# A nanobody at an arginine-bearing strand of FAD synthase

An arginine on a β-strand of FAD synthase marks the site examined here. Its side chain offers both a positive charge and a long surface to lie against. Nearby are a helix rich in basic residues and both ends of the target chain. The binder is a nanobody of 113 residues.

Target sequence: MKKVIAFGTFDHFHAGHESYLRQARELGEHLTVIIARDETVERLKGRRPDYSERERRKAVMRSGIAERVVLGQHGDKYAVLLKYKPDVIALGYDQFAFTIRLKKFLIDNGMDAKIVRLEPYKPEVHKTSIIRTQKLAGLEQAV

Starting nanobody: DVQLVESGGGLVQPGGSLRLSCAASESIAGYVYMAWYRQGPGEQRELVAVIFFDGGANYADSVKGRFTISRDNAKNMVYLLMSNLRPEDTAVYYCNRLRGEPWGQGTQVTVSS

All structures and binding outcomes described here are computed predictions, with no measurement behind them. Numbering is sequential along each chain and follows no antibody scheme. Each round applies one or more swaps to the working design, the best nanobody so far.

At the outset, the binder's CDR1 loop lies along the strand, with Gly30 and Val32 forming backbone hydrogen bonds to target Val69 and Glu67. Binder Glu26 and Tyr31 engage that arginine, Arg68. In CDR2, Phe52 and Phe53 rest on the basic helix, while CDR3 reaches target Met1 and His30.

## The strand and the loops around it

Round 1 introduces p.Val32Ile + p.Phe53Ser + p.Asn58Val, and the modelled interface is plausibly far less stable. In the working design, Val32 packs against target Met61 and Glu67, Phe53 covers target Lys58, Met61 and Arg62, and Asn58 only grazes target Leu136. The variant has no reliable pose. Losing the aromatic cover is a reasonable suspect, though the swaps cannot be separated.

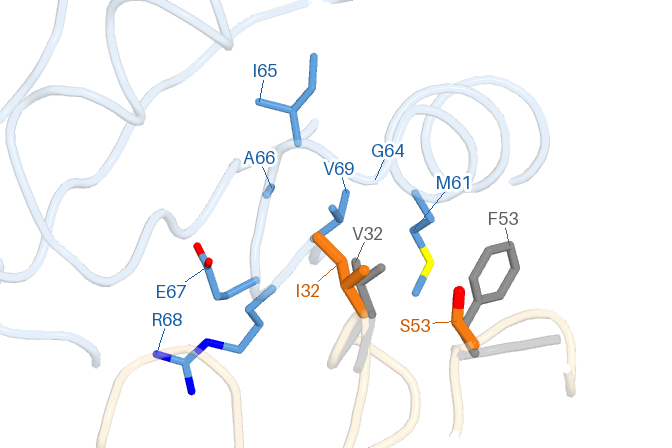
p.Val32Ile and p.Phe53Ser near target Met61 and Glu67, with old side chains gray, new ones orange and target residues blue. In every panel, a dashed line is a polar contact in that particular model; the text follows the consensus of the predictions, so the two can differ.

In round 2, p.Leu98Asn is predicted to make the nanobody a much poorer binder than the working design. Leu98, in CDR3, merely brushes target Glu67, yet with asparagine there the complex cannot be placed with confidence. So light a contact does not explain the loss.

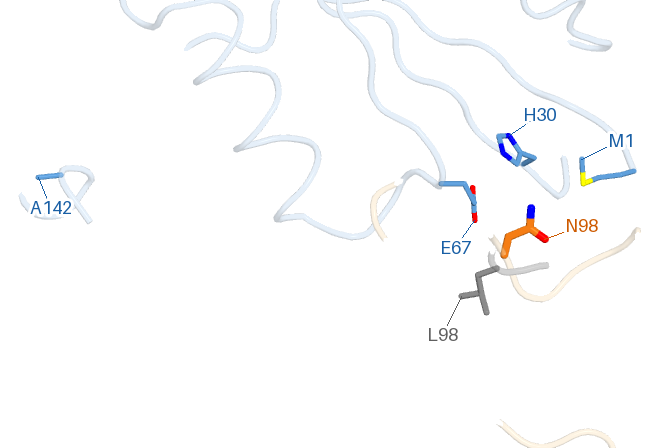
p.Leu98Asn near target His30 and Glu67.

Carrying p.Glu26Val + p.Gly30Glu + p.Tyr31Val in round 3, the binder forms a predicted interaction that roughly matches that of the working design. Val26 gives up the salt bridge to target Arg68, and Val31 gives up the tyrosine's hydrogen bond and packing there. Glu30, however, forms its own bridge to Arg68, packs on it and on target Val70, and hydrogen-bonds to target Tyr84. Gains and losses may cancel, and the starting design stays.

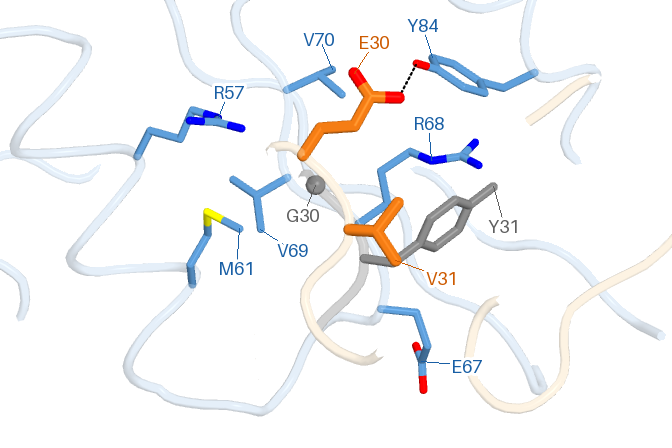
p.Gly30Glu and p.Tyr31Val near target Arg68, Val70 and Tyr84.

After p.Arg99Glu in round 4, the computed interface is plausibly far less stable. Arg99 makes only glancing contact with target Met1, and the variant finds no dependable pose. Reversing the charge may bring repulsion from target Glu29 and Glu67 nearby, although the existing contact does not show this.

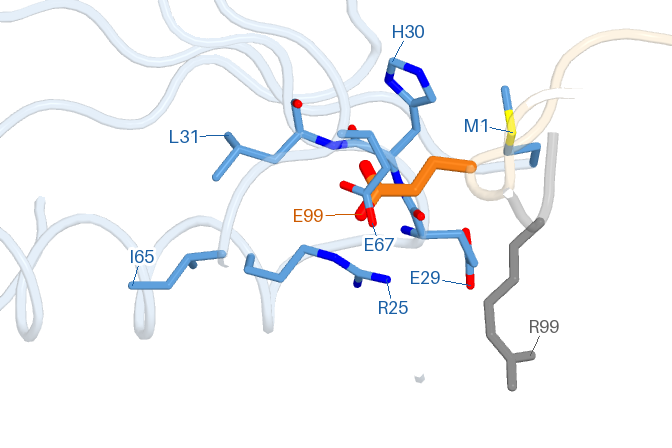
p.Arg99Glu near target Met1, Glu29 and Glu67.

Round 5 applies p.Phe52Glu + p.Tyr59Leu + p.Arg99Tyr, which is predicted to leave a much poorer binder, again without a credible pose. The swaps remove the ring that packs on target Arg62, alter a CDR2 residue with no lasting target contact, and take the charge from position 99. Any of them could be responsible.

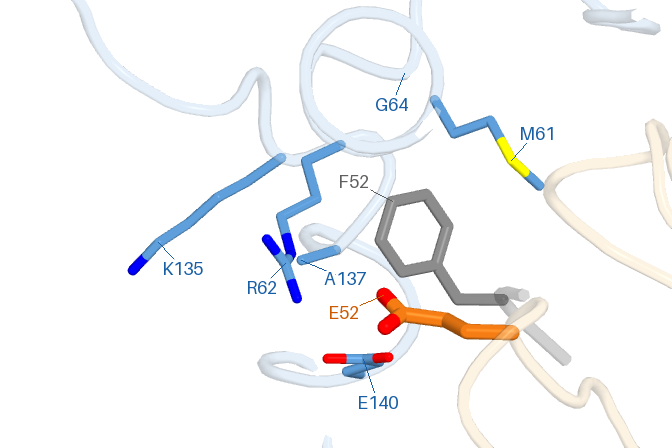
p.Phe52Glu near target Met61, Arg62 and Gly64.

## CDR1 beside target Arg57 and Arg68

Carrying p.Gly30Asp + p.Tyr31Phe in round 6, the binder forms a stronger predicted interaction than the working design. Asp30 keeps the backbone bond to target Val69, adds a salt bridge to target Arg57, and packs on Arg68 and Val70. Phe31 still lies on Arg68, without the hydroxyl's hydrogen bond, and binder Ala29 gains a backbone hydrogen bond to Arg57. A short acid seems well suited to this basic patch, though the swaps share the credit. Both enter the working design.

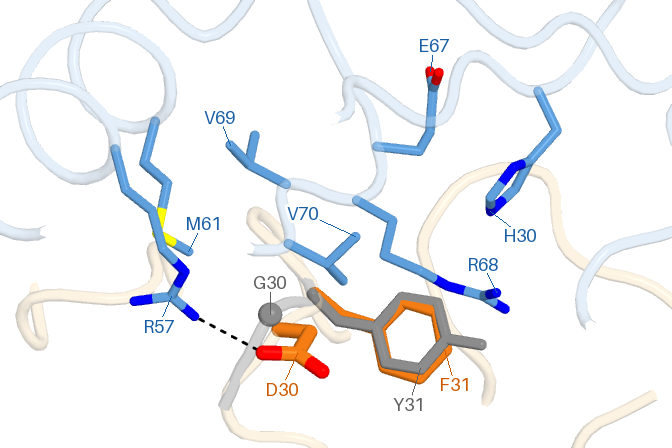
p.Gly30Asp and p.Tyr31Phe near target Arg57, Arg68 and Val70.

After p.Phe53His + p.Arg97Met + p.Gly100Ser in round 7, the modelled interface is plausibly far less stable. Previously, Phe53 covers the basic helix, Arg97 packs on target His30, and Gly100 skims target Met1. No trustworthy pose remains. Histidine may be too polar to replace the phenyl ring, but the CDR3 swaps could matter as much.

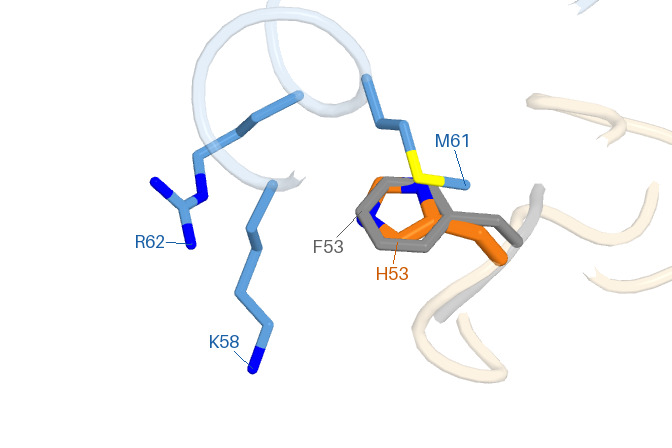
p.Phe53His near target Lys58, Met61 and Arg62.

In round 8, p.Asp30Tyr + p.Val32Ile is predicted to give a much poorer binder, with no settled pose. Tyrosine cannot form the salt bridge to target Arg57, and isoleucine adds bulk where valine fits against target Met61, Ala66 and Glu67. Crowding is possible, but Ile32 is never tested alone.

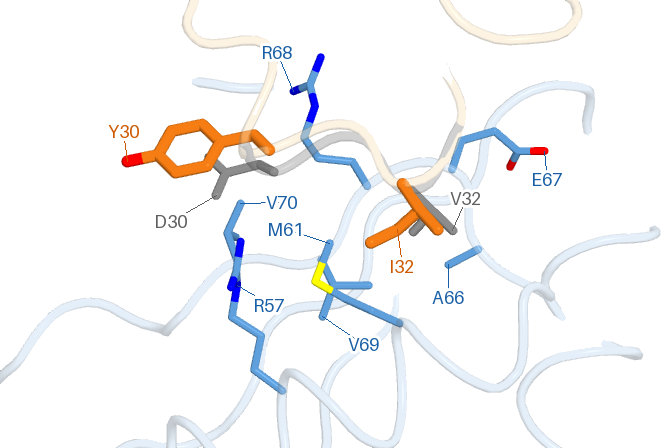
p.Asp30Tyr and p.Val32Ile near target Arg57, Met61 and Glu67.

Carrying p.Asp30Met in round 9, the binder forms a far weaker predicted interaction. Methionine preserves both the backbone bond to target Val69 and the packing on Arg68 and Val70, but the salt bridge to Arg57 disappears. This single swap suggests that a side chain here earns its place through charge more than packing.

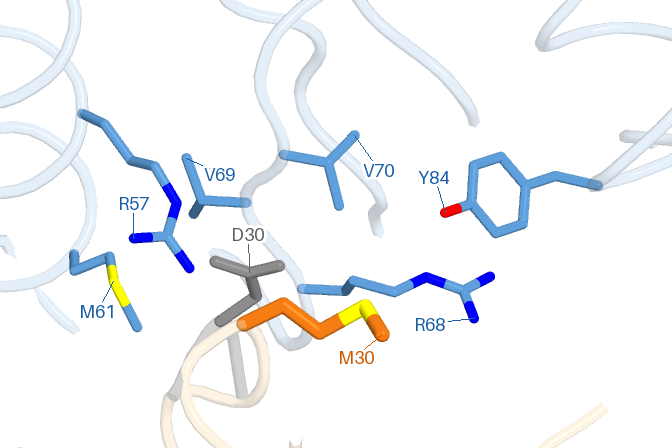
p.Asp30Met near target Arg57, Arg68 and Val70.

After p.Phe31Thr in round 10, the computed interface is plausibly less stable. Threonine leaves target Arg68 and only brushes Met61 and Glu67. The pose shifts, with binder Val32 losing target Ala66 and binder Arg97 no longer packing on target His30. The ring probably steadies the loop. Valine here passes in round 3, but alongside a Glu30 that itself bridges to Arg68.

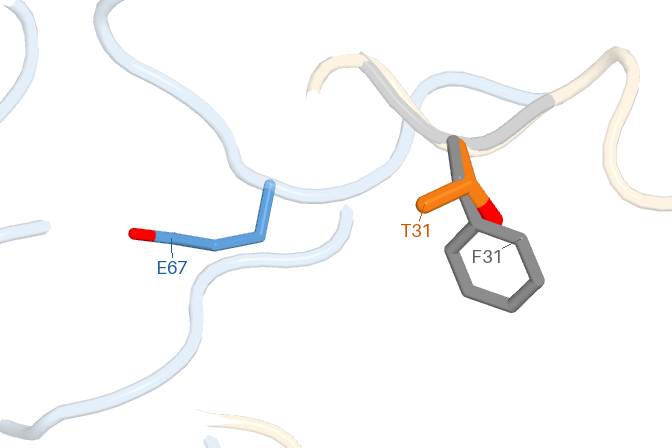
p.Phe31Thr near target Glu67.

Round 11 brings p.Ala29Asp + p.Phe31Leu + p.Tyr33Val, predicted to leave a much poorer binder. In the working design, Ala29 bonds through its backbone to target Arg57, Phe31 lies on Arg68, and Tyr33 packs on target Gly64 and hydrogen-bonds to its backbone. The variant has no convincing pose, perhaps because CDR1 loses both rings at once.

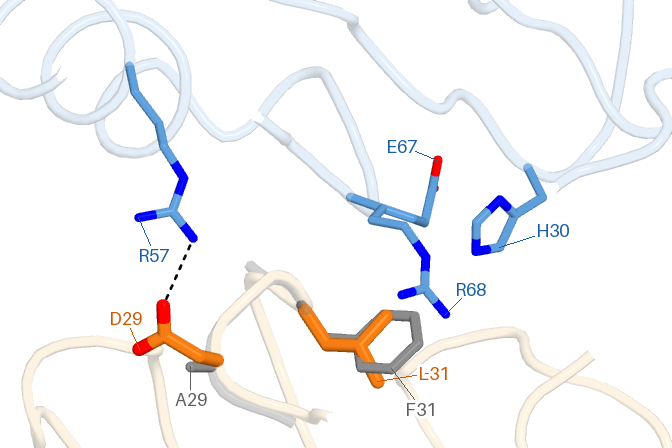
p.Phe31Leu and p.Ala29Asp near target Arg57 and Arg68.

Carrying p.Ala29Glu in round 12, the binder forms a stronger predicted interaction, and the swap joins the working design. Binder Glu29 makes the same backbone hydrogen bond to target Arg57 as alanine, so the contacts do not account for the gain. Longer-range attraction to the basic helix is possible, although aspartate here does not rescue the combination in round 11.

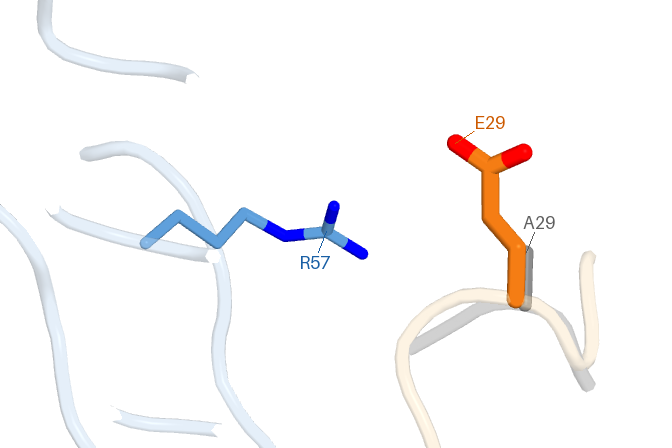
p.Ala29Glu near target Arg57.

After p.Glu29Ala + p.Phe31Tyr + p.Phe52Arg in round 13, the modelled interface is plausibly less stable. Ala29 keeps its backbone bond, and Tyr31 restores a hydrogen bond to target Arg68. Arg52 trades packing on target Arg62 and Gly64 for a hydrogen bond to the Arg62 backbone, while binder Val32 slips off target Ala66. Undoing round 12 probably contributes, and the new hydrogen bonds do not compensate.

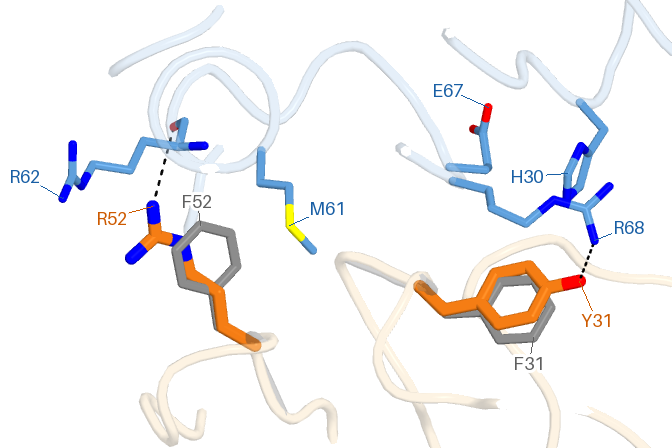
p.Phe31Tyr and p.Phe52Arg near target Arg62 and Arg68.

## The flanks of the site

In round 14, p.Tyr33Arg + p.Asn58Lys + p.Leu98Gly is predicted to make a better binder. Arg33 retains the hydrogen bond to target Gly64, forms a salt bridge with Glu67, and reaches the target's C-terminus, bonding to the Ala142 backbone and packing on Val143. Binder Lys58 hydrogen-bonds to the backbone of target Lys135 and Ala137, where asparagine had no steady contact. Gly98 just grazes Val143.

The pose shifts, bringing binder Leu47 and Val50 onto Val143 and moving Phe52 from target Arg62 to Ala142. Long, positive side chains suit exposed carbonyls and an acid, so the gain may come from engaging this second surface. No swap is isolated, and all three are carried forward.

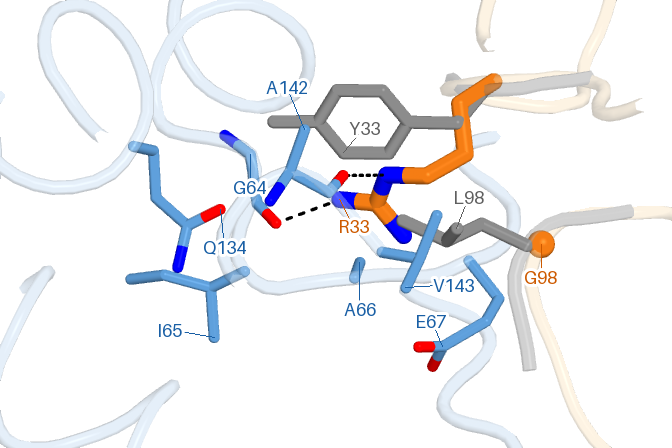
p.Tyr33Arg and p.Leu98Gly near target Glu67, Ala142 and Val143.

Carrying p.Glu101Arg in round 15, the binder forms a predicted interaction about equal to that of the working design. Like the glutamate, Arg101 brushes target Met1, and it also skims target Glu29. Binder Val50 gains contact with target Ala142. The charge reversal yields no salt bridge at this peripheral position, and it is not adopted.

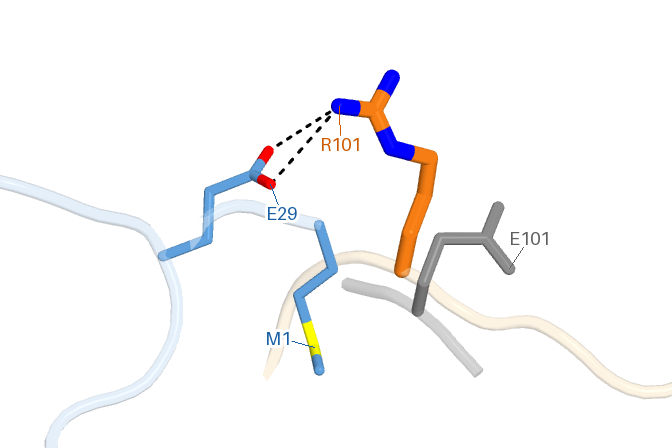
p.Glu101Arg near target Met1 and Glu29.

After p.Glu29Ala + p.Phe31Tyr + p.Arg33Tyr in round 16, the computed interface is plausibly far less stable. Ala29 and Tyr31 behave as in round 13. Tyr33 packs on target Leu139 but forfeits the salt bridge to Glu67 and the bonds to Gly64 and Ala142, while binder Val32, Val50 and Phe52 each lose packing. This fits a linking role for Arg33, though the other reversions may add to the loss.

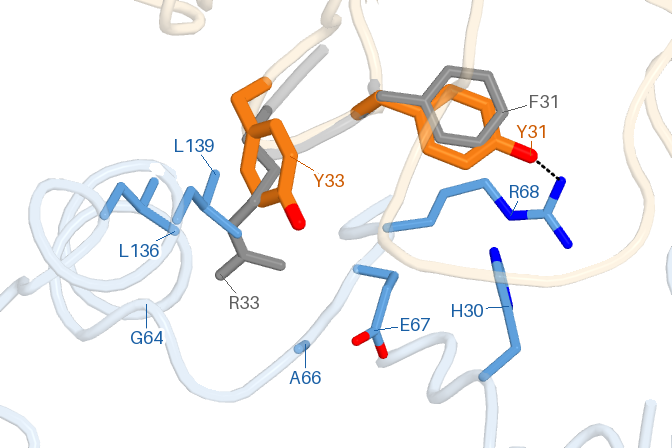
p.Arg33Tyr and p.Phe31Tyr near target Glu67, Arg68 and Leu139.

Round 17 introduces p.Ile28Leu + p.Arg97Thr + p.Glu101Arg, predicted to give a better binder. Position 28 has no lasting target contact before or after. Thr97 surrenders the arginine's packing on target Met1 and His30 and its hydrogen bond to His30, but removes a positive charge close to target Arg68. Arg101 packs on target Glu29, and binder Asp1 gains a salt bridge to target Lys3.

Since p.Glu101Arg alone changes little, relief of repulsion at position 97 is a likely contributor, although p.Arg97Met is part of the unfavorable combination in round 7. All three swaps enter the working design.

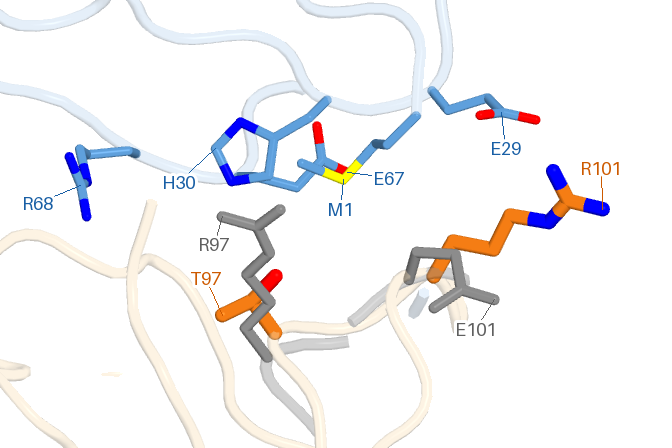
p.Arg97Thr and p.Glu101Arg near target Glu29, His30 and Arg68.

Carrying p.Glu29Leu + p.Asp30Gln + p.Arg99Tyr in round 18, the binder forms a far weaker predicted interaction. Leu29 keeps its backbone bond, but Gln30 exchanges the salt bridge to target Arg57 for a hydrogen bond to Arg68. By this stage, Arg99 bridges to target Glu67 and bonds to the backbone of target Gly28 and Glu29. Tyrosine only brushes target Arg25 and Glu29. The bridge from binder Asp1 also goes. Lost charge pairing probably explains much of the decline.

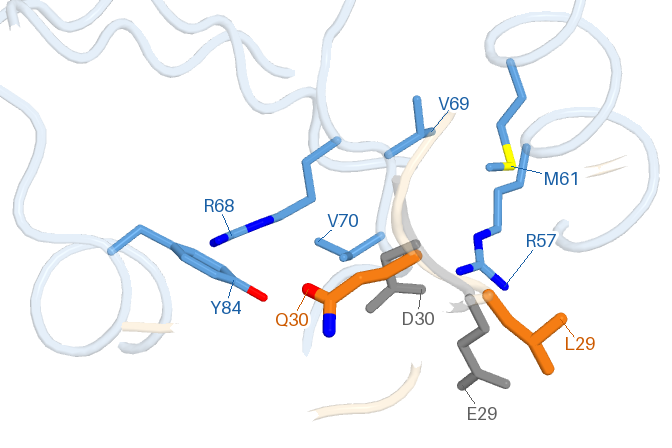
p.Asp30Gln and p.Glu29Leu near target Arg57, Arg68 and Val70.

## The assembled interface

The best design overall is that of round 17, which retains the swaps from rounds 6, 12 and 14. It is predicted to bind far better than the starting nanobody, with a confidently modelled interface.

Final nanobody: DVQLVESGGGLVQPGGSLRLSCAASESLEDFVRMAWYRQGPGEQRELVAVIFFDGGAKYADSVKGRFTISRDNAKNMVYLLMSNLRPEDTAVYYCNTGRGRPWGQGTQVTVSS

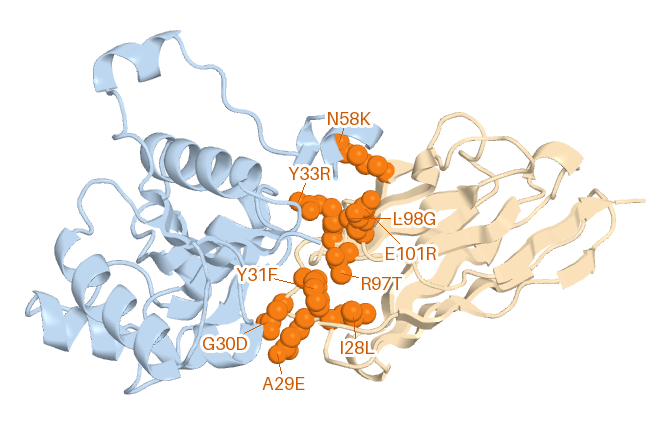
The whole final complex, with the target pale blue, the binder pale orange, and side chains that differ from the start as orange spheres.

## What this target asks of a binder

The predictions favor a CDR1 that pairs with the target strand through the backbones of positions 30 and 32. Beside target Arg57 and Arg68, they favor acids, with aspartate at binder position 30 and glutamate at 29, together with phenylalanine at 31 lying on Arg68. The best design also keeps Glu26 paired with Arg68, a compact valine at 32, and Phe53 over the basic helix.

Around target Glu67 the preferred charge reverses, and arginines at binder positions 33 and 99 both pair with it. The target's C-terminal stretch accepts hydrogen bonds from binder Arg33 and Lys58, and nonpolar packing from Leu47, Val50 and Phe52. Several of these preferences rest on combined swaps and remain inferences.

The predictions argue most directly against replacing Asp30 with methionine, Phe31 with threonine, Leu98 with asparagine, or Arg99 with glutamate. More tentatively, they discourage extra bulk at 32, loss of the rings at 52 and 53, and a positive charge at 97 beside target Arg68.